# Substitutions in a minibinder against the GTP-binding protein Era

A phenylalanine ends the target chain and lends its aromatic ring to a site otherwise built largely from an N-terminal loop and an alanine-rich helix face. The target is the GTP-binding protein Era from a Paracoccaceae bacterium, possibly a single domain of it, and the binder is a helical protein of 63 residues.

Target sequence: MQDKSDVRITAEIWIAAYRASLERQGIPIYINKAGDKSAGAILVKVSTTGGHASLYHRVPNMNGQRFWTIFDTNAQEVINETINKQCSFDPDLWVLEIEDPKGRHLLDEFNF

Starting binder: SFFSEEEEKEIEEMAKDLKEYYRKRVKDSDDEEEKKKFLELVKLVAEYFDDPELAELFEKKLQ

Predicted complex (target, then binder):
């Protein structure tokens, strides 16, 4: 059965909207690596104080809807190594980084 | 600020992609939440590119 979750905006549009939302909140966001503008997958690194980060990725549920979940939480250096490995497997991957001491990321509103 | 030629092309491509997404998923939807989320998405993209005409276009379509 075809459902609406198979119709998706491009990665580029998603990223533009996400950046605008974070900038409204005063949360710094960076594109550390650009990926494929149409369909590139996206990793979001959320850096906090104390040298730690959480890495988020989207996974589909049983209905094909995508939701953001933690890939890993670790020291900055470990998260960076993980990101480098993922980029070596998928050169179309986008890597975004948020810097916020409270770990704010707003991804709950961007599951599409 | 005014956009470079590359930025103008990017905005045009995004507007085209937003219109296609609207047509395929939003236009005929009975789900008012989906329509509201799409308008929010367009407003965010318009803010990102400082292009208020993009938001106005889709506000009229979704009234």
């Amino acid at each position: 059965m075809q459902d609406k979750s198979d119709v998706r905006i491009t990665a580029e549009i998603w990223i533009a909207a996400y950046r605008a939302s974070l900038e409204r909140q005063g949360i710094p966001i960076y594109i550390n690596k650009a990926g494929d503008k149409s369909a590139g997958a996206i990793l979001v690194k959320v850096s906090t104080t104390g040298g730690h980060a959480s890495l988020y990725h989207r996974v589909p549920n049983m209905n094909g809807q995508r939701f953001w979940t933690i890939f890993d939480t670790n020291a900055q250096e470990v998260i960076n190594e993980t990101i480098n490995k993922q980029c070596s497997f998928d050169p179309d991957l986008w890597v975004l980084e948020i810097e916020d001491p409270k770990g704010r990321h707003l991804l709950d509103e961007f599951n599409f | 600020s005014f956009f470079s030629e590359e930025e103008e092309k990017e905005i045009e491509e995004m507007a085209k992609d937003l219109k296609e997404y609207y047509r395929k998923r939003v236009k005929d939807s009975d789900d008012e939440e989906e329509k509201k989320k799409f308008l929010e998405l367009v407003k965010l993209v318009a803010e990102y590119f400082d292009d208020p005409e993009l938001a106005e276009l889709f506000e009229k379509k979704l009234q």

The binder's first helix lies along the target's N-terminal loop and the start of the following helix. Its second helix covers more of that target helix and reaches the C-terminal tail. All complexes here are modeled, and every binding outcome is a prediction drawn from them, not a measurement. Each design is made from the baseline, meaning the best design so far, and compared with it.

1. Predicted binding after L41Q is much weaker. Leu41, on the binder's second helix, rests against target Ile9 and Phe112, and with glutamine there the binder has no reliable placement. A polar amide probably suits these two hydrophobic partners poorly.

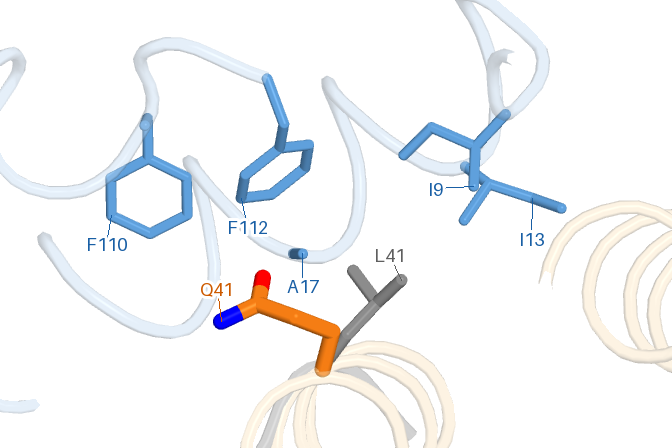
L41Q laid onto the earlier pose, with the old side chain gray, the new one orange, and target Ile9, Ile13, Ala17, Phe110 and Phe112 blue. The close-ups each come from a single predicted structure, whose polar contacts are dashed; a bond that most other predictions lack is treated as absent in the text.

2. D17K is a probable impairment to modeled binding. Aspartate and lysine both lie against target Thr10 from this first-helix position. The charge reversal may be responsible, but the contacts do not show how.

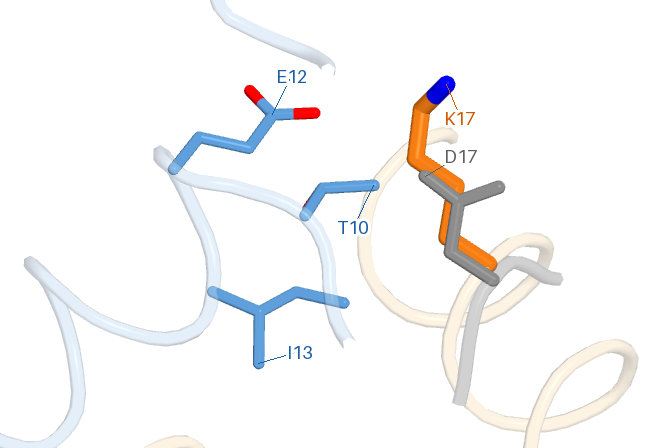
D17K beside target Thr10, Glu12 and Ile13.

3. Binding after D17G+L18H is predicted to be far worse than the baseline's. Binder Asp17 and Leu18 normally meet target Thr10 and Ile13, respectively, and the new complex is too uncertain to read. Glycine can loosen a helix and histidine makes a hydrophobic contact more polar, so either could be at fault.

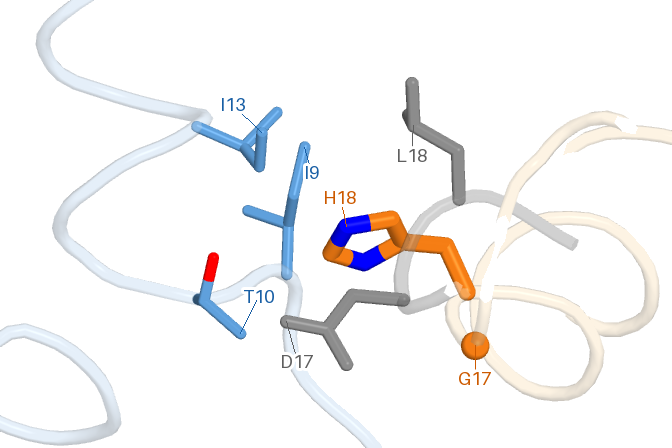
D17G+L18H near target Ile9, Thr10 and Ile13.

4. Applied to this binder, Y21E+Y48W is predicted to be highly detrimental. Binder Tyr21 spreads across target Val7, Arg8 and Ile9, while Tyr48 on the second helix covers target Ala16. No dependable pose remains, which could reflect the loss of one ring, the enlargement of the other, or both.

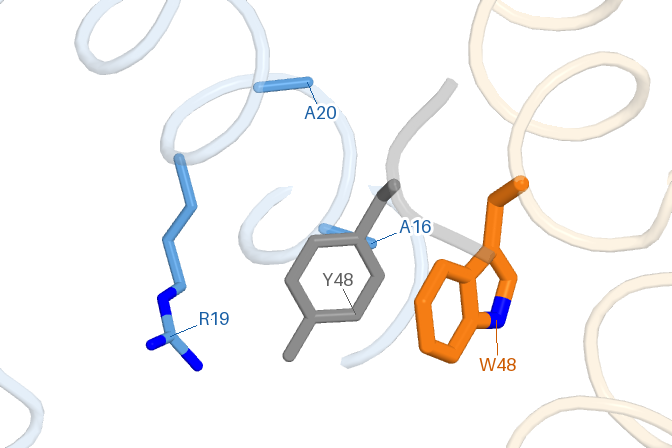
Y48W laid onto the earlier pose, with target Ala16, Arg19 and Ala20.

5. Following R23D+L39R, the target is expected to be bound better than by the baseline. Neither binder position, 23 on the first helix or 39 on the second, holds a lasting contact with the target before or after. The interface contacts therefore leave the gain unexplained, though an indirect effect on the binder's fold or charge is possible. Both substitutions enter the baseline.

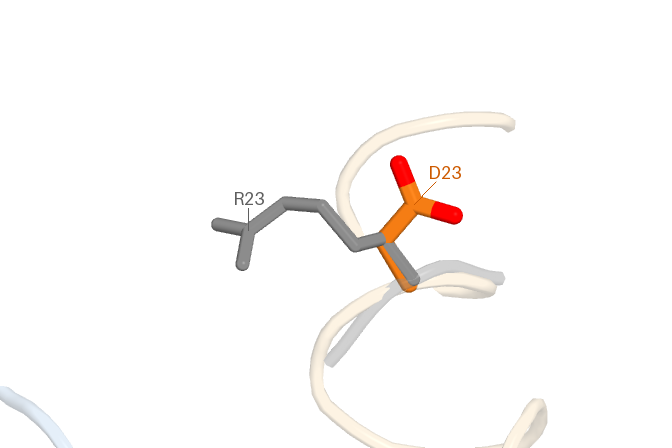
R23D, with no target residue near enough to draw.

6. Computed binding after Y21D+Y48I is much weaker. The binder gives up the rings that cover target Val7 to Ile9 and Ala16, and it can no longer be placed with confidence. As in design 4, an acid at position 21 plausibly fails to cover the loop's nonpolar side chains, but the second substitution clouds the attribution.

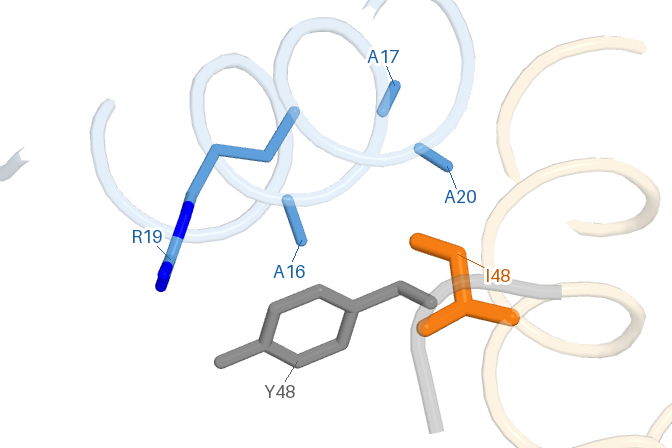
Y48I facing target Ala16, Ala17, Arg19 and Ala20.

7. Y48L on its own is a probable impairment in the model. Leucine keeps the tyrosine's contact with target Ala16 and adds target Arg19, while binder Leu41 and Val45 pick up target Ile13 and Ala17. However, binder Glu40 loses its salt bridge to target Arg24, and binder Glu13 approaches the like-charged target Glu12. These electrostatic costs may outweigh the added packing.

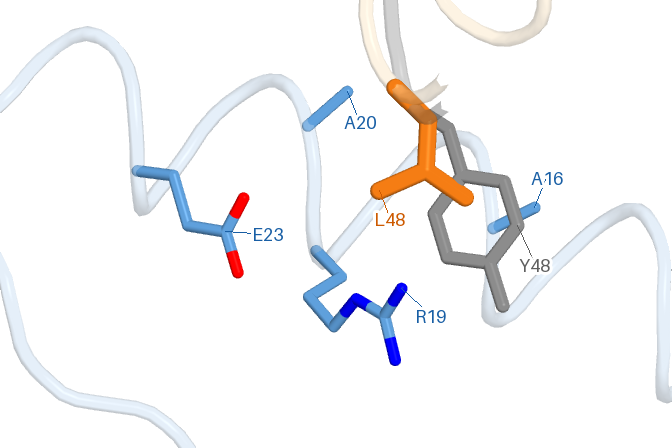
Y48L with target Ala16, Arg19, Ala20 and Glu23.

8. Binding after E10R+Y21H is computed to be far worse than the baseline's. On the first helix, Arg10 turns a like-charge encounter with target Glu12 into a salt bridge. Binder His21 hydrogen bonds to the backbone of target Val7 but keeps only Ile9 of the tyrosine's packing partners. Reduced coverage of the loop seems the likelier cause, although neither substitution is tested alone.

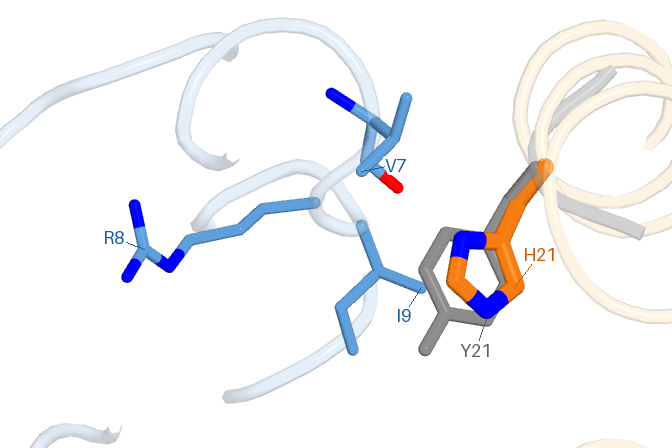
Y21H against target Val7, Arg8 and Ile9.

9. K24W is predicted to be detrimental to binding. Lys24, on the binder's first helix, leans on target Val7, and tryptophan extends that contact to target Gln2 and Lys4. The wider footprint brings no benefit, perhaps because the loop at the start of the target chain offers little shelter for a large ring.

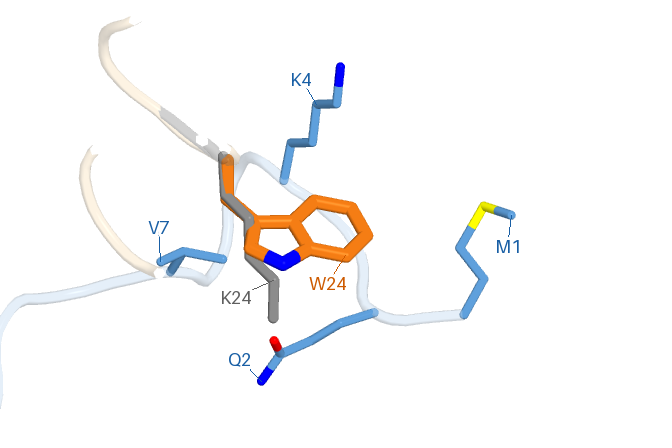
K24W among target Met1, Gln2, Lys4 and Val7.

10. Following K24V, the target is expected to be bound less well than by the baseline. Valine still touches target Val7, but binder Arg25 stops packing there, while binder Leu41 gains target Ile13. Taken with design 9, this suggests that lysine's charge or flexibility serves the position better than a hydrophobic side chain, large or small.

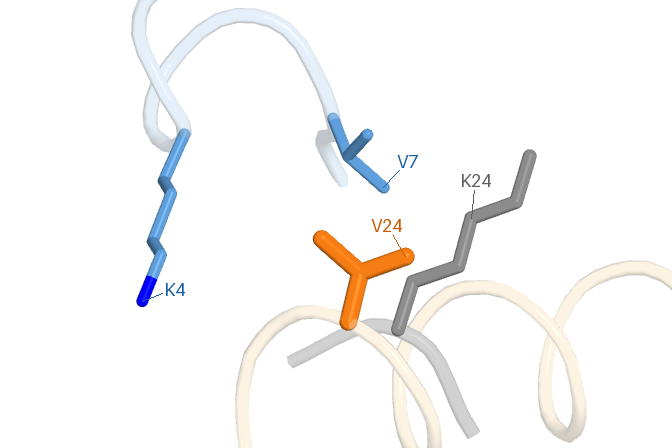
K24V beside target Lys4 and Val7.

11. Predicted binding after E40A+L44F is much weaker. In the baseline's second helix, Glu40 pairs with target Arg24 and Leu44 fits against target Ala17, Ala20, Ser21 and Phe110. The variant yields no trustworthy arrangement. Alanine cannot form the salt bridge and phenylalanine may crowd the helix face, but their effects cannot be separated.

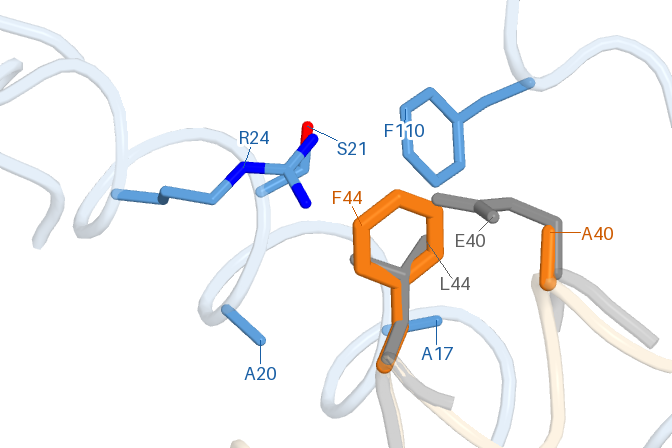
E40A+L44F with target Ala17, Ala20, Ser21, Arg24 and Phe110.

12. R25Y registers in the model as a probable severe impairment. Arg25, on the binder's first helix, both lies against target Val7 and hydrogen bonds to its backbone, whereas tyrosine only grazes target Asp6. Binder Lys24, Glu40 and Leu44 also lose target Val7, Arg24 and Ala20, respectively, despite gains that include a salt bridge from binder Glu34 to target Lys4. Arginine's long reach and hydrogen-bond donors appear to anchor the loop.

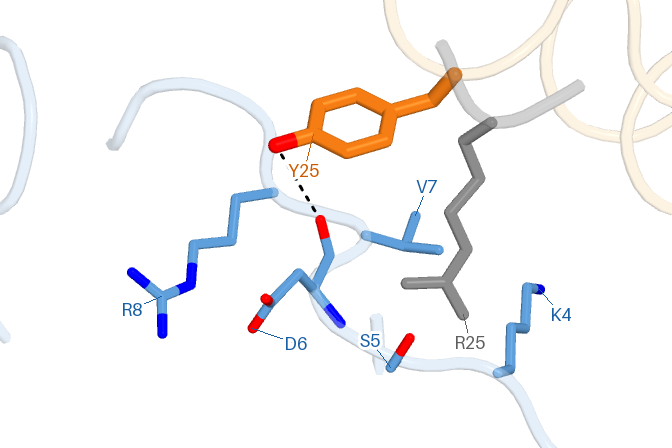
R25Y along the target loop from Lys4 to Arg8.

13. Modeled binding after K37R is better than the baseline's. Lys37, on the binder's second helix, has no persistent partner on the target. Arginine hydrogen bonds to the backbone of target Asn111 and lies against target Phe112, so engaging the tail probably accounts for the gain. This design becomes the baseline.

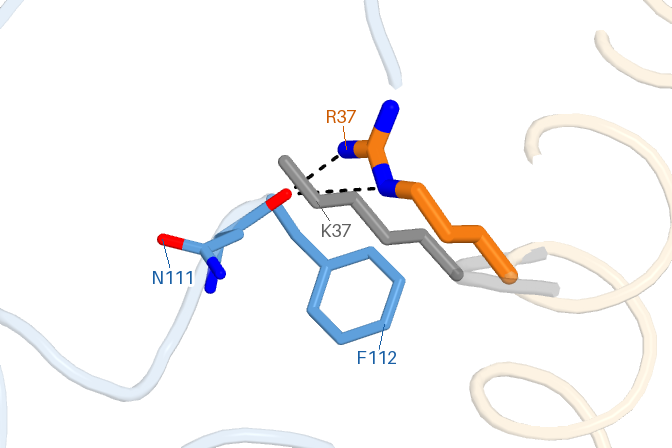
K37R beside target Asn111 and Phe112.

14. Applied to that baseline, R37K+L54K is predicted to be beneficial. The restored Lys37 keeps arginine's backbone hydrogen bond to target Asn111 and its contact with target Phe112, and also settles against Asn111. Position 54, on the binder's third helix, has no stable target contact as leucine or lysine. Yet L54K is the only difference from design 5, so it seems to help indirectly. Both substitutions are carried forward.

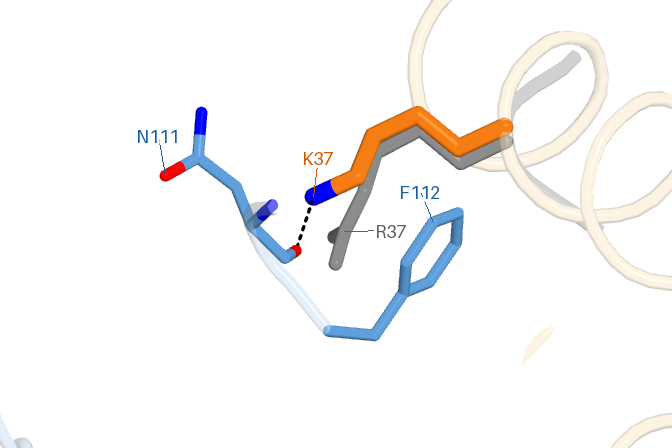
R37K beside target Asn111 and Phe112.

15. Following M14T+L44M, the target is expected to be bound far worse than by the baseline. Binder Met14 spans target Glu12 and Ile13, and binder Leu44 now meets target Ala17, Ala20, Ser21 and Arg24. The variant's position on the target is unresolved. Threonine's shorter reach and lower helix propensity could be responsible, as could methionine's different shape at 44.

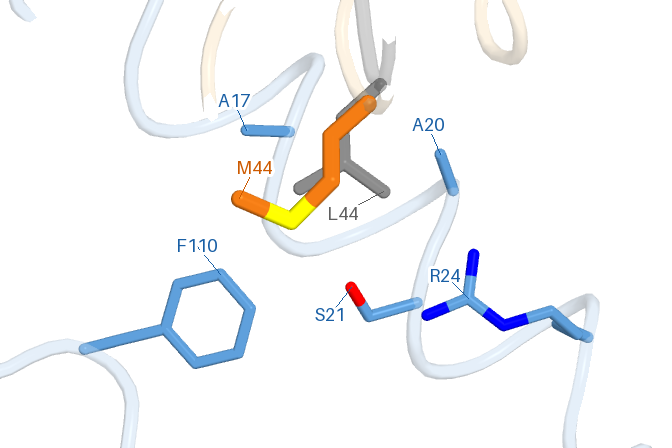
L44M with target Ala17, Ala20, Ser21, Arg24 and Phe110.

16. Computed binding after D17N+L41M is weaker. Both binder positions keep their partners, target Thr10 for Asn17 and target Ile9 and Phe112 for Met41. Elsewhere, binder Lys37 slips off Phe112, while binder Arg25 and Leu44 gain target Lys4 and Phe110. Either the lost negative charge or a disturbed fit at the tail might explain the decline.

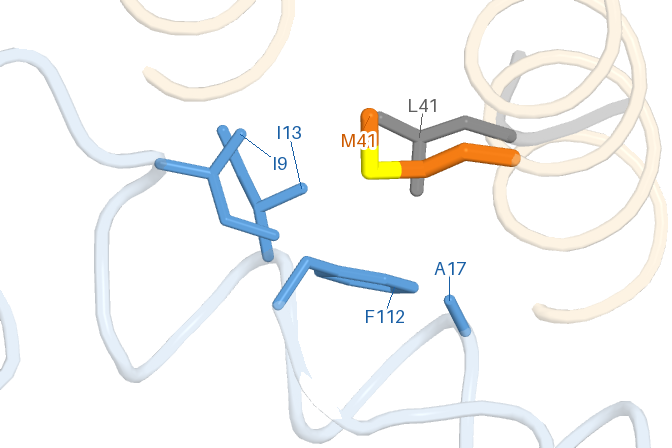
L41M among target Ile9, Ile13, Ala17 and Phe112.

17. D17S+Y21H is a probable large impairment to predicted binding. Binder Ser17 merely brushes target Thr10 and Ile13, and His21 retains target Ile9 without Val7 or Arg8. Binder Lys37 also leaves target Phe112, and binder Glu40 and Leu44 both leave target Arg24. The echo of design 8 suggests that histidine covers too little of the loop, though serine may contribute.

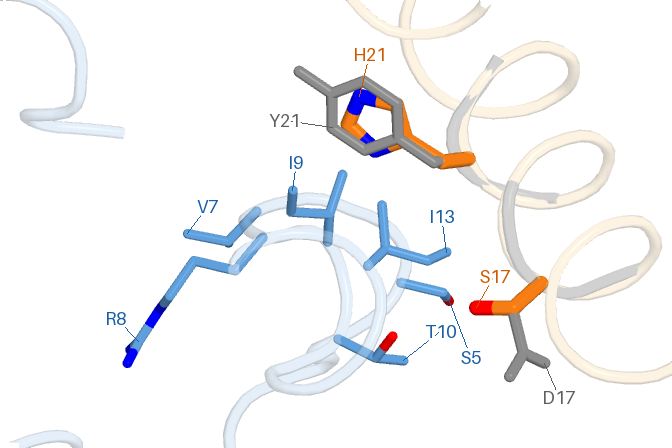
D17S+Y21H with target Val7, Arg8, Ile9, Thr10 and Ile13.

18. Binding after D17E+L44D is predicted to be far worse than the baseline's. Binder Glu17 adds a hydrogen bond to target Thr10 but sits near the like-charged target Glu12. Binder Asp44 forms a salt bridge to target Arg24 as binder Glu40 loses its own, and its packing shrinks to target Ala17. Binder Leu18 and Lys37 also lose target Ile13 and Phe112. The new polar bonds apparently cannot repay the lost nonpolar contact.

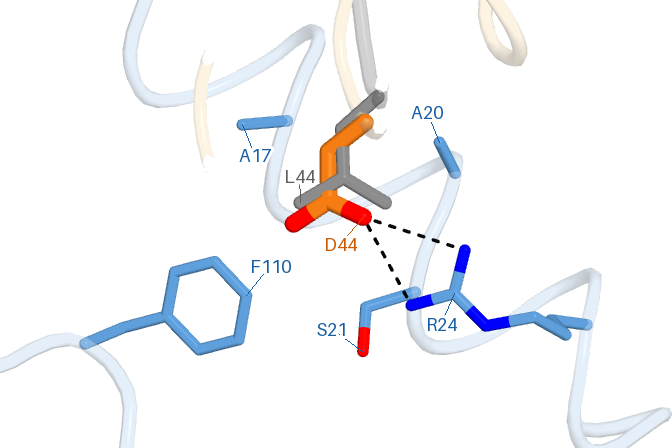
L44D facing target Ala17, Ala20, Ser21, Arg24 and Phe110.

The best design overall is design 14, which is predicted to bind far better than the starting binder. Its net change is R23D+L39R+L54K, since position 37 returns to lysine.

Final binder: SFFSEEEEKEIEEMAKDLKEYYDKRVKDSDDEEEKKKFRELVKLVAEYFDDPEKAELFEKKLQ

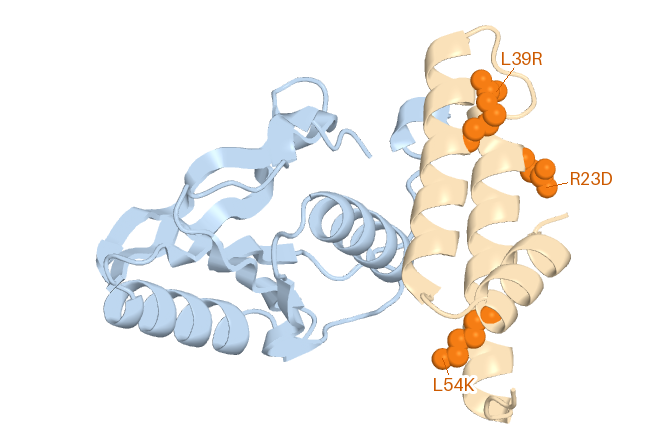
The final complex, with the target pale blue, the binder pale orange and the side chains of R23D+L39R+L54K as orange spheres.

The predictions favor a binder with a closely fitted nonpolar center and polar anchors at its edges. On the first helix, that means Met14 and Leu18 over target Ile13, a broad Tyr21 ring across target Val7 to Ile9, and Arg25 bonded to the backbone of target Val7, supported by binder Asp17 and Lys24. On the second, it means Leu41 against target Ile9 and Phe112, with Leu44 and Tyr48 on the alanine-rich face. The evidence for binder positions 14, 18, 21 and 44 comes only from paired substitutions. At the edges, a long basic side chain at binder position 37 can reach the backbone of target Asn111, and binder Glu40 and Glu47 pair with target Arg24 in the final model.

The predictions disfavor polar replacements for the interface leucines, smaller polar residues at binder position 21, hydrophobic ones at 24, and giving up packing for a new salt bridge or hydrogen bond. They favor keeping the central contacts intact, with charged residues at binder positions 23, 39 and 54, outside the contact surface.